Side-chain replacements in a minibinder against the copper chaperone CopZ

The target was the copper chaperone CopZ from Nocardioides.

Target sequence: MATTTHTWRVSGMHCTSCSILIDEAVEELDGVTSSTTSLKKKLTTVTLDPAVCEPDRVVDAIRDAGYEATPATEHDLTPTRRSWFRRRATS

Starting binder sequence: SEESEERRVAEEIAEMLEVLERIAERIERKIRAGKGIRKARRTLQRVQILFRKIRRLFERHGGKYAPELAERIRRIERWFEYLERLLRENR

Predicted starting complex, target first:
Amino acid sequence: MATTTHTWRVSGMHCTSCSILIDEAVEELDGVTSSTTSLKKKLTTVTLDPAVCEPDRVVDAIRDAGYEATPATEHDLTPTRRSWFRRRATS
Amino acid sequence: SEESEERRVAEEIAEMLEVLERIAERIERKIRAGKGIRKARRTLQRVQILFRKIRRLFERHGGKYAPELAERIRRIERWFEYLERLLRENR
């Protein structure tokens, strides 16, 4: 059973509570293993089983929660290396 | 000005509380349906941490200018206590 990872740009988020609401709504879908929403990056990354959950259903769940989602672009997916400072600080 | 800053903070708190109420509703529906109890418990833990921060922010900045938020905060606190009780009953 293989899962796939999908990322959307999400608009309409104004506070930390918004990211929790989005993840709760998305994780209600059958076939979704996890949802992680970043308020800072304005991205939601979802791991799902495509045999059970069609990715467009994630868009519908985000919309039903009161937000808008569009597929992430290559610019959205370019990593920021802020987190490497945290790894180096522990060594 | 001091008053405009306090009003801005009160509006921010109100927005966060509204989103917390929507999350509480979803948690309650999951518990009552008997689906996703582990996720509901995890989400409740996350929102209680955030709620504690919101209460501190309210006590510092918003209590004087938005007394109605105090009642809303008390209602949410009781709602979370109720959800914790429901989770214990679904063991």

All structures and effects on binding were estimated by modeling and have not been tested experimentally.

Predicted binding of CopZ deteriorated after the replacement Ile23Thr in the binder's first helix. In the parent sequence, the best design at each stage, Ile23 lay against target Ile20 and Leu21. The mutant could not be placed reliably, possibly because a small, polar side chain covered this hydrophobic patch poorly.

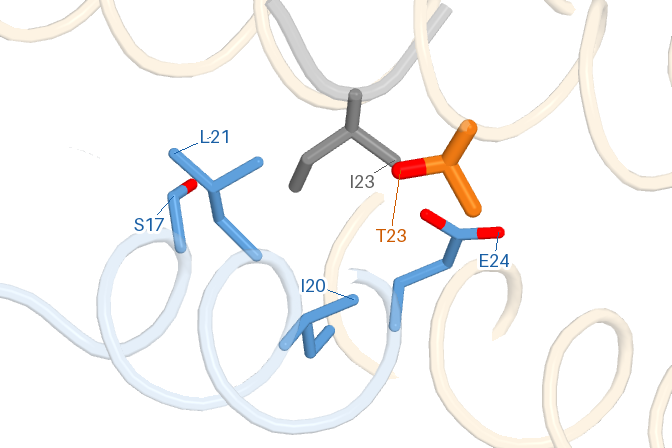
Ile23Thr beside target Ser17, Ile20, Leu21 and Glu24, with the old side chain gray, the new one orange and target residues blue. Here and below, any dashes link polar atoms that lie close in one sampled model; the text goes by what most predictions agree on, which may be fewer bonds.

The Ile23Glu mutant was predicted to be a much worse binder than the parent sequence. Its position on the target was also uncertain. A carboxylate is costly to remove from water, and here it would probably have faced target Ile20 and Leu21, with the like charge of target Glu24 nearby.

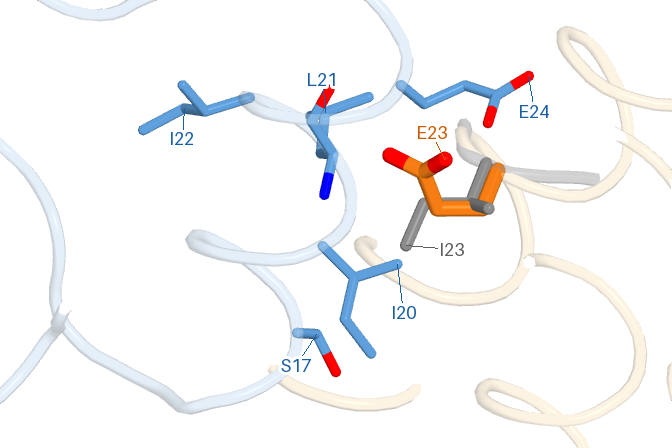
Ile23Glu, laid onto the parent's pose, with target Ile20, Leu21 and Glu24.

With Met16Thr, computed affinity was roughly maintained. Met16, in the first helix, had rested on target Cys15, whereas threonine only grazed Cys15 and Ser17. The long methionine side chain therefore seemed dispensable, but the replacement offered no advantage and was not kept.

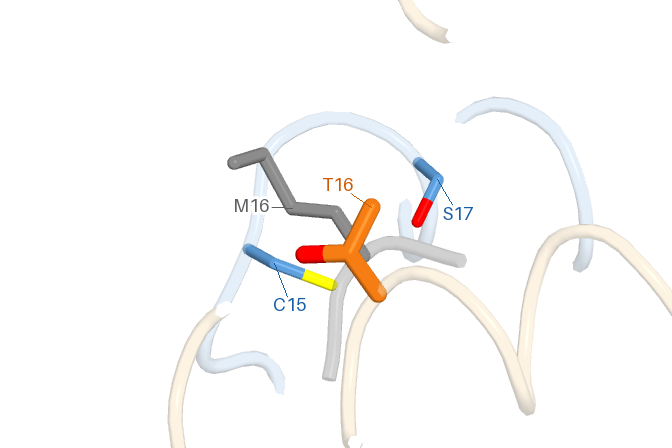
Met16Thr with target Cys15 and Ser17.

Val19Tyr gave what was predicted to be a far poorer binder than the parent sequence. Val19, also in the first helix, had fitted against target Ser17, Cys18 and Leu21. No dependable binding arrangement emerged for the mutant, suggesting that this site lacked room for an aromatic ring.

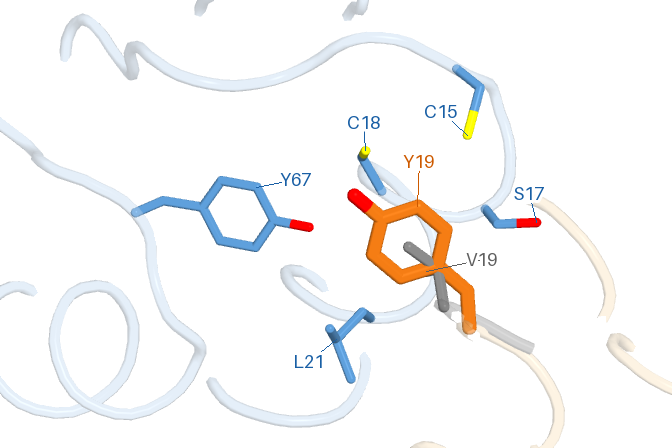
Val19Tyr with target Cys15, Ser17, Cys18, Leu21 and Tyr67.

With Lys30Tyr, the modeled association seemed to deteriorate. Lys30, late in the first helix, had lain along target Glu24 and Glu28 and formed salt bridges with both. The mutant's placement was unresolved, but a neutral tyrosine could not have supplied the positive charge that complemented these glutamates.

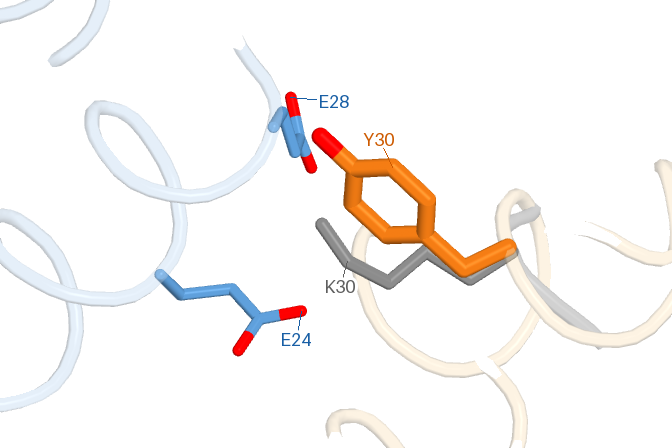
Lys30Tyr, superimposed on the parent's pose, with target Glu24 and Glu28.

The mutant combining Leu20Ala, Arg22Ile and Arg26Met was expected to bind more loosely than the parent sequence. In the first helix, Leu20 had brushed target Ser17, Arg22 had contacted target Leu21, and Arg26 had lain over target Glu24 and Ala25 while pairing with Glu28. The new complex was poorly defined. Removing positive charge opposite an acidic surface was a plausible cause, although the individual effects could not be separated.

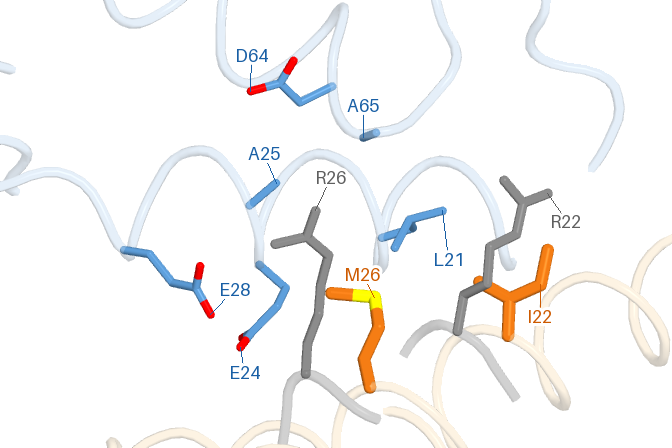
Arg26Met and Arg22Ile with target Leu21, Glu24, Ala25, Glu28, Asp64 and Ala65.

Predicted binding deteriorated after Ile27Asp. This first-helix isoleucine had made only marginal contact with target Glu24, and the mutant had no reliable placement. Aspartate may have been repelled by the glutamate, and it also tends to destabilize the middle of a helix.

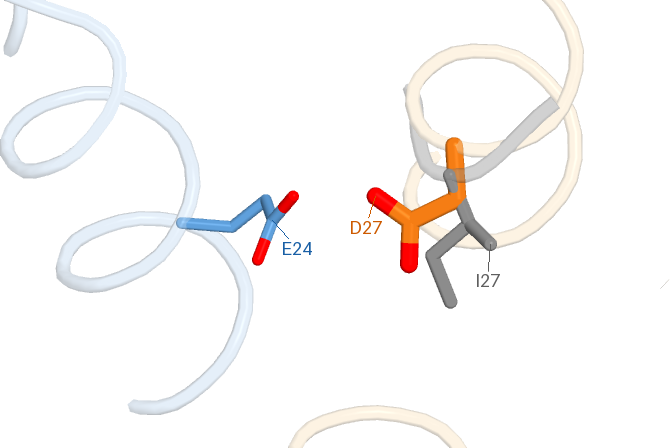
Ile27Asp, laid onto the parent's pose, with target Glu24.

The Val47Met mutant was predicted to be a far better binder than the parent sequence. Val47, in the second helix, had rested against target Ile20, yet methionine scarcely reached that residue, so its own contacts did not explain the gain. Elsewhere, the backbone of binder Met16 gained a hydrogen bond to target Ser17, Arg26 gained a salt bridge to target Glu24, and binder Ile27 settled against Glu24. Binder Arg22 lost contact with target Leu21, and Lys30 lost its packing on target Glu24 and its salt bridge to Glu28. Methionine may have adjusted how the helices sat on the target. This mutant became the parent sequence.

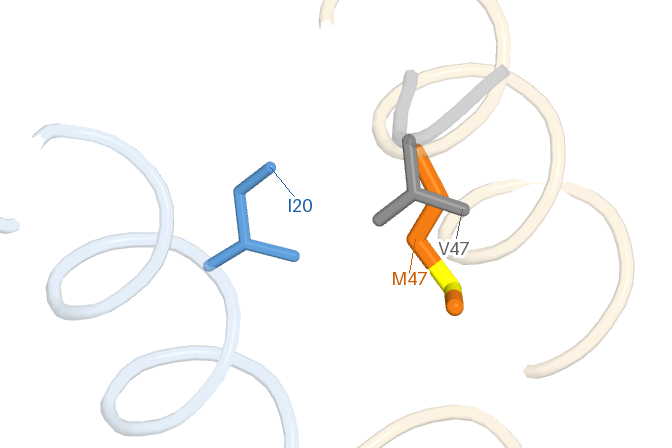
Val47Met with target Ile20.

With Arg22Leu, Ile23Val and Arg26Leu together, computed affinity worsened sharply. Binder Arg22 had been hydrogen-bonded to the backbone of target Ala65, Ile23 had touched target Ile20, Leu21 and Glu24, and Arg26 had formed salt bridges with target Glu24 and Glu28. The mutant could not be positioned with confidence. Leucine could reproduce neither arginine's polar interactions, although no single replacement could be held responsible.

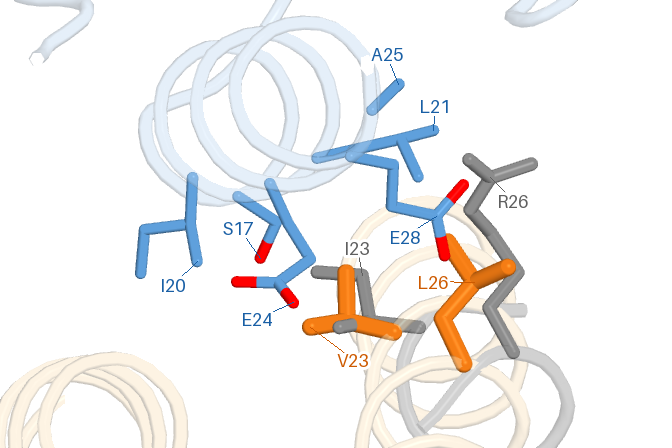
Ile23Val and Arg26Leu with target Ile20, Leu21, Glu24, Ala25 and Glu28.

Glu15Asp, Met16Tyr and Arg46Phe together gave a much poorer predicted binder than the parent sequence. In the first helix, Glu15 had skimmed target His14 and Cys15, and Met16 had contacted target Cys15 and Ser17. Arg46, in the second helix, had lain against target Ile20 and paired with target Asp23. The mutant's binding mode was uncertain, and either added aromatic bulk or the loss of that ion pair might have contributed.

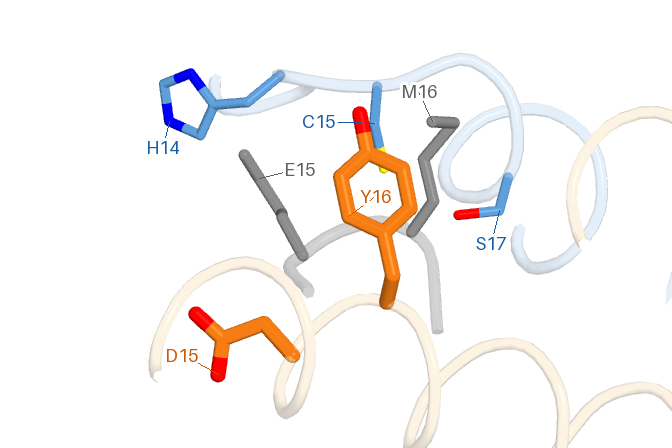
Met16Tyr and Glu15Asp with target His14, Cys15 and Ser17.

With Arg26Asn alone, the modeled association seemed to deteriorate greatly. Arginine had stretched across target Glu24 and Ala25 and paired with Glu24 and Glu28, whereas the mutant yielded no dependable complex. Asparagine is polar but short and neutral, so the position appeared to need reach and positive charge.

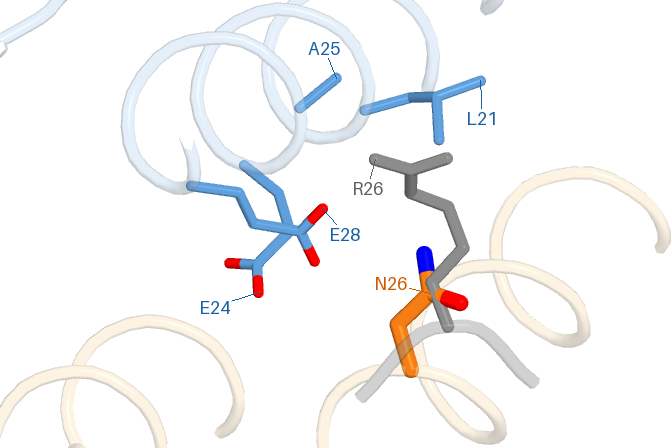
Arg26Asn with target Leu21, Glu24, Ala25 and Glu28.

The Ile27Lys mutant was expected to bind far more loosely than the parent sequence. Lysine exchanged the isoleucine's contact with target Glu24 for a salt bridge to target Glu28, and binder Thr43 gained a hydrogen bond to Glu24, among other additions. However, binder Met16 lost its interactions with target Cys15 and Ser17, and Val19 lost target Leu21. The new ion pair may have shifted the helix at the expense of its other end. Both charges had now fared worse than isoleucine here.

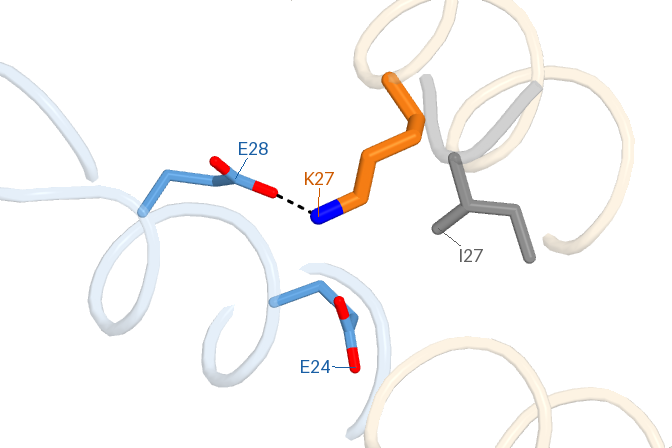
Ile27Lys with target Glu24 and Glu28.

Predicted binding deteriorated after Lys39Arg in the second helix. Like lysine, arginine lay against target Glu27 and hydrogen-bonded to the backbone of Glu27 and Val32, so the local contacts offered no explanation. Binder Lys30 gained a salt bridge to target Glu28 and Thr43 a hydrogen bond to target Glu24, but Arg26 lost its packing and salt bridge with Glu24, which may have outweighed them.

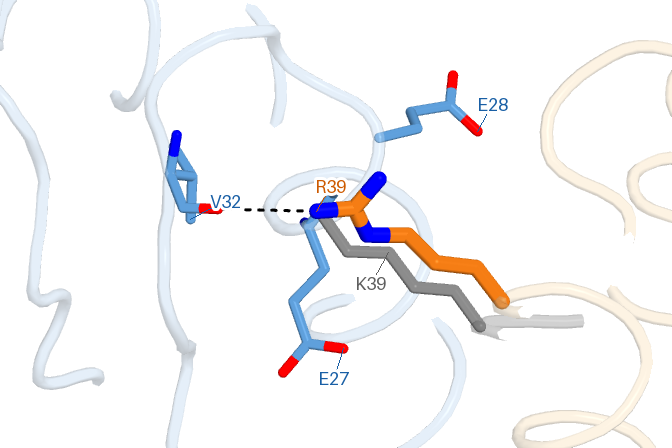
Lys39Arg with target Glu27, Glu28 and Val32.

The mutant carrying Leu20Phe, Ile23Phe and Met47Tyr was predicted to be a far worse binder than the parent sequence. Binder Leu20 had contacted target Ser17, Ile23 had met target Ile20, Leu21 and Glu24, and Met47 had just reached Ile20. No trustworthy placement was obtained. The aromatic rings may collectively have overcrowded the center of the interface.

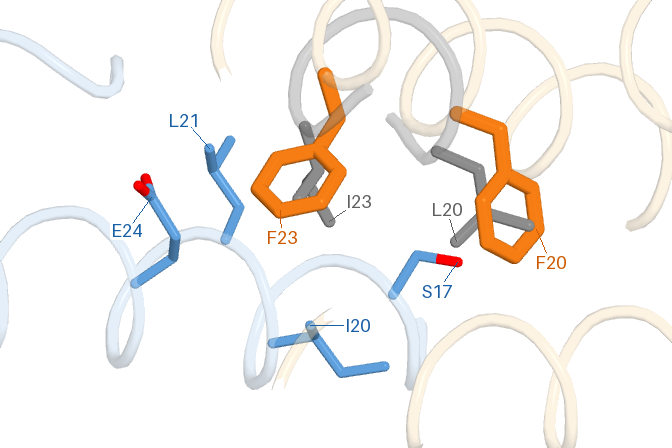
Ile23Phe and Leu20Phe, laid onto the parent's pose, with target Ser17, Ile20, Leu21 and Glu24.

With Met16Asn, computed affinity improved. Asparagine preserved the contact with target Cys15 and the backbone hydrogen bond to Ser17, and added hydrogen bonds to the backbone and side chain of Ser17. Its amide, which both donates and accepts hydrogen bonds, apparently suited the start of the target helix better than methionine or threonine. Binder Lys39 and Arg42 lost, respectively, packing and a salt bridge with target Glu27, and Thr43 lost packing on target Glu24. The replacement was carried into the parent sequence.

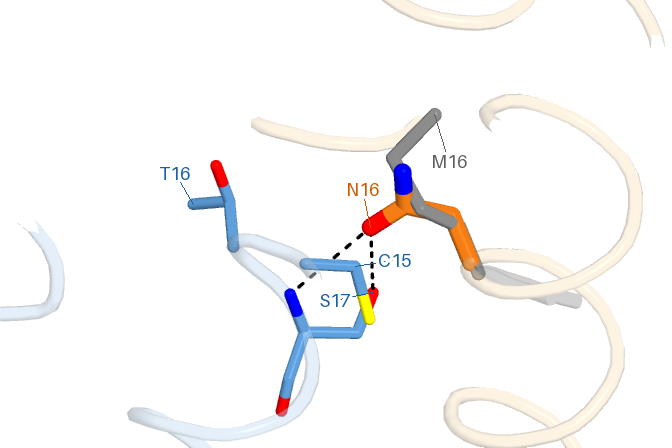
Met16Asn with target Cys15, Thr16 and Ser17.

Ile23Leu gave a poorer predicted binder than the parent sequence. Leucine still met target Ile20 and Leu21 and also reached Glu24, but binder Leu20 lost contact with target Ser17, and Arg46 lost its salt bridge to target Asp23. Since these side chains are isomers, shape seemed to matter in addition to hydrophobicity.

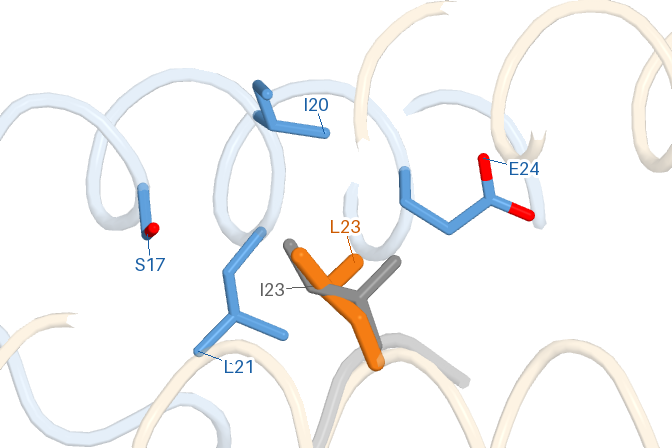
Ile23Leu with target Ser17, Ile20, Leu21 and Glu24.

With Arg22Val, Arg26Trp and Leu50Val, the modeled association seemed to deteriorate markedly. Val22 only grazed target Leu21 and lacked the arginine's hydrogen bond to target Ala65. Trp26 covered target Leu21, Glu24 and Ala25 but gave up the salt bridges to Glu24 and Glu28. In the second helix, Val50 kept target Thr16 but no longer reached Ser17 or Ile20. These combined losses were evidently not offset by a new salt bridge between binder Lys39 and target Glu27.

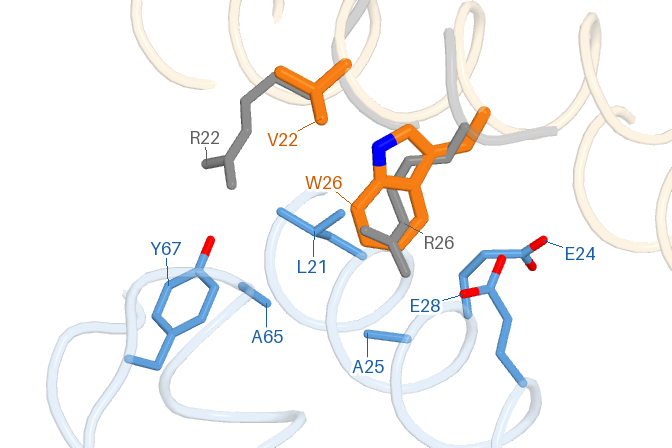
Arg26Trp and Arg22Val with target Leu21, Glu24, Ala25, Glu28, Ala65 and Tyr67.

The mutant combining Ile23Val, Gly36Leu and Leu50Gln was expected to bind more tightly than the parent sequence. Val23 retained target Ile20 and Leu21 and also touched Glu24. Leu36, in the loop between the first two helices, rested on target Glu28, where glycine had made no steady contact. Gln50 stayed against target Ser17 and Ile20 while adding hydrogen bonds to Thr16 and Ser17. Binder Asn16 also gained hydrogen bonding to target Thr16, although Arg46 lost its salt bridge to target Asp23. The richer polar network and the loop contact may both have helped, but no replacement was tested alone. All three entered the parent sequence.

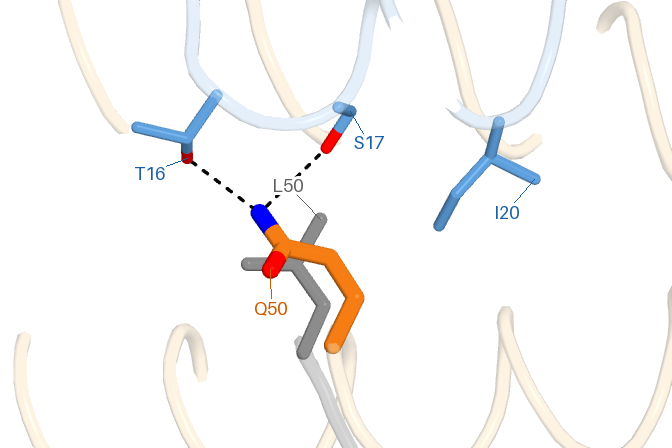
Leu50Gln with target Thr16, Ser17 and Ile20.

Predicted binding deteriorated after Val19Ala. Valine had contacted target Cys15, Ser17, Cys18 and Leu21, whereas alanine reached only Ser17. Despite some new contacts elsewhere, binder Asn16 lost its hydrogen bonds to target Thr16, and Arg26 its salt bridge to target Glu24. Together with the tyrosine result, this suggested a site closely matched to valine in size.

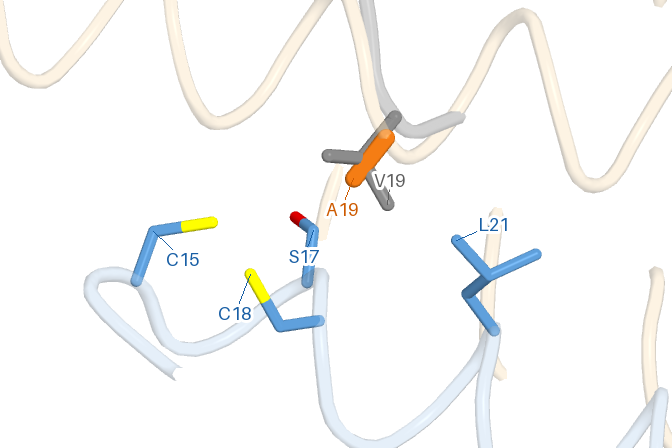
Val19Ala with target Cys15, Ser17, Cys18 and Leu21.

The best design overall carried Met16Asn, Ile23Val, Gly36Leu, Val47Met and Leu50Gln. It was predicted to bind far better than the starting binder, and its interface was modeled with confidence.

Final binder sequence: SEESEERRVAEEIAENLEVLERVAERIERKIRAGKLIRKARRTLQRMQIQFRKIRRLFERHGGKYAPELAERIRRIERWFEYLERLLRENR

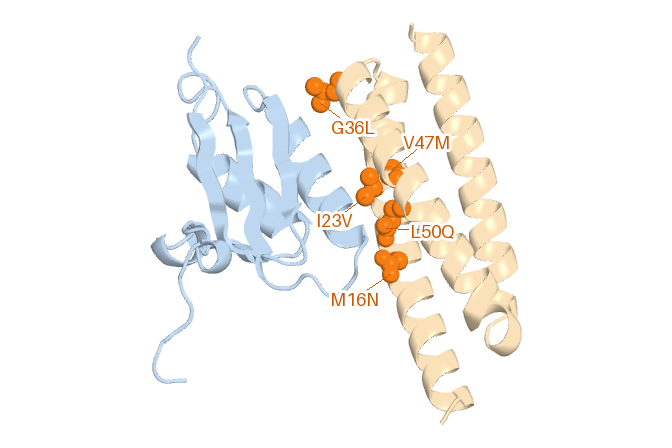
The final complex, with the target pale blue, the binder pale orange and side chains that differ from the start as orange spheres.

The predictions favored a binder that followed the changing chemistry along the target helix. At its polar start, target Thr16 and Ser17 were matched by amides at binder positions 16 and 50, with the evidence clearest for Asn16. In the middle, target Cys18, Ile20 and Leu21 favored compact, beta-branched hydrophobic residues: valine at binder position 19 and isoleucine or valine at 23. Methionine was strongly preferred to valine at 47, apparently for indirect reasons.

At the acidic end, target Glu24 and Glu28 favored long, positive side chains at binder positions 26 and 30, with nonpolar Ile27 and Leu36 alongside. Lysine was preferred to arginine at binder position 39, which bonded to the backbone of target Glu27 and Val32. In the final model, binder Arg42 and Arg46 also paired with target Glu27, and Arg22 bonded to the backbone of target Ala65.

The predictions argued against tyrosine or alanine at binder position 19, polar residues or leucine at 23, either charge at 27, and neutral residues at 26 or 30. Every mutant that introduced an aromatic ring was predicted to bind worse, although several carried other replacements too. An added salt bridge or a conservative replacement did not ensure better predicted binding, particularly when established contacts were lost elsewhere.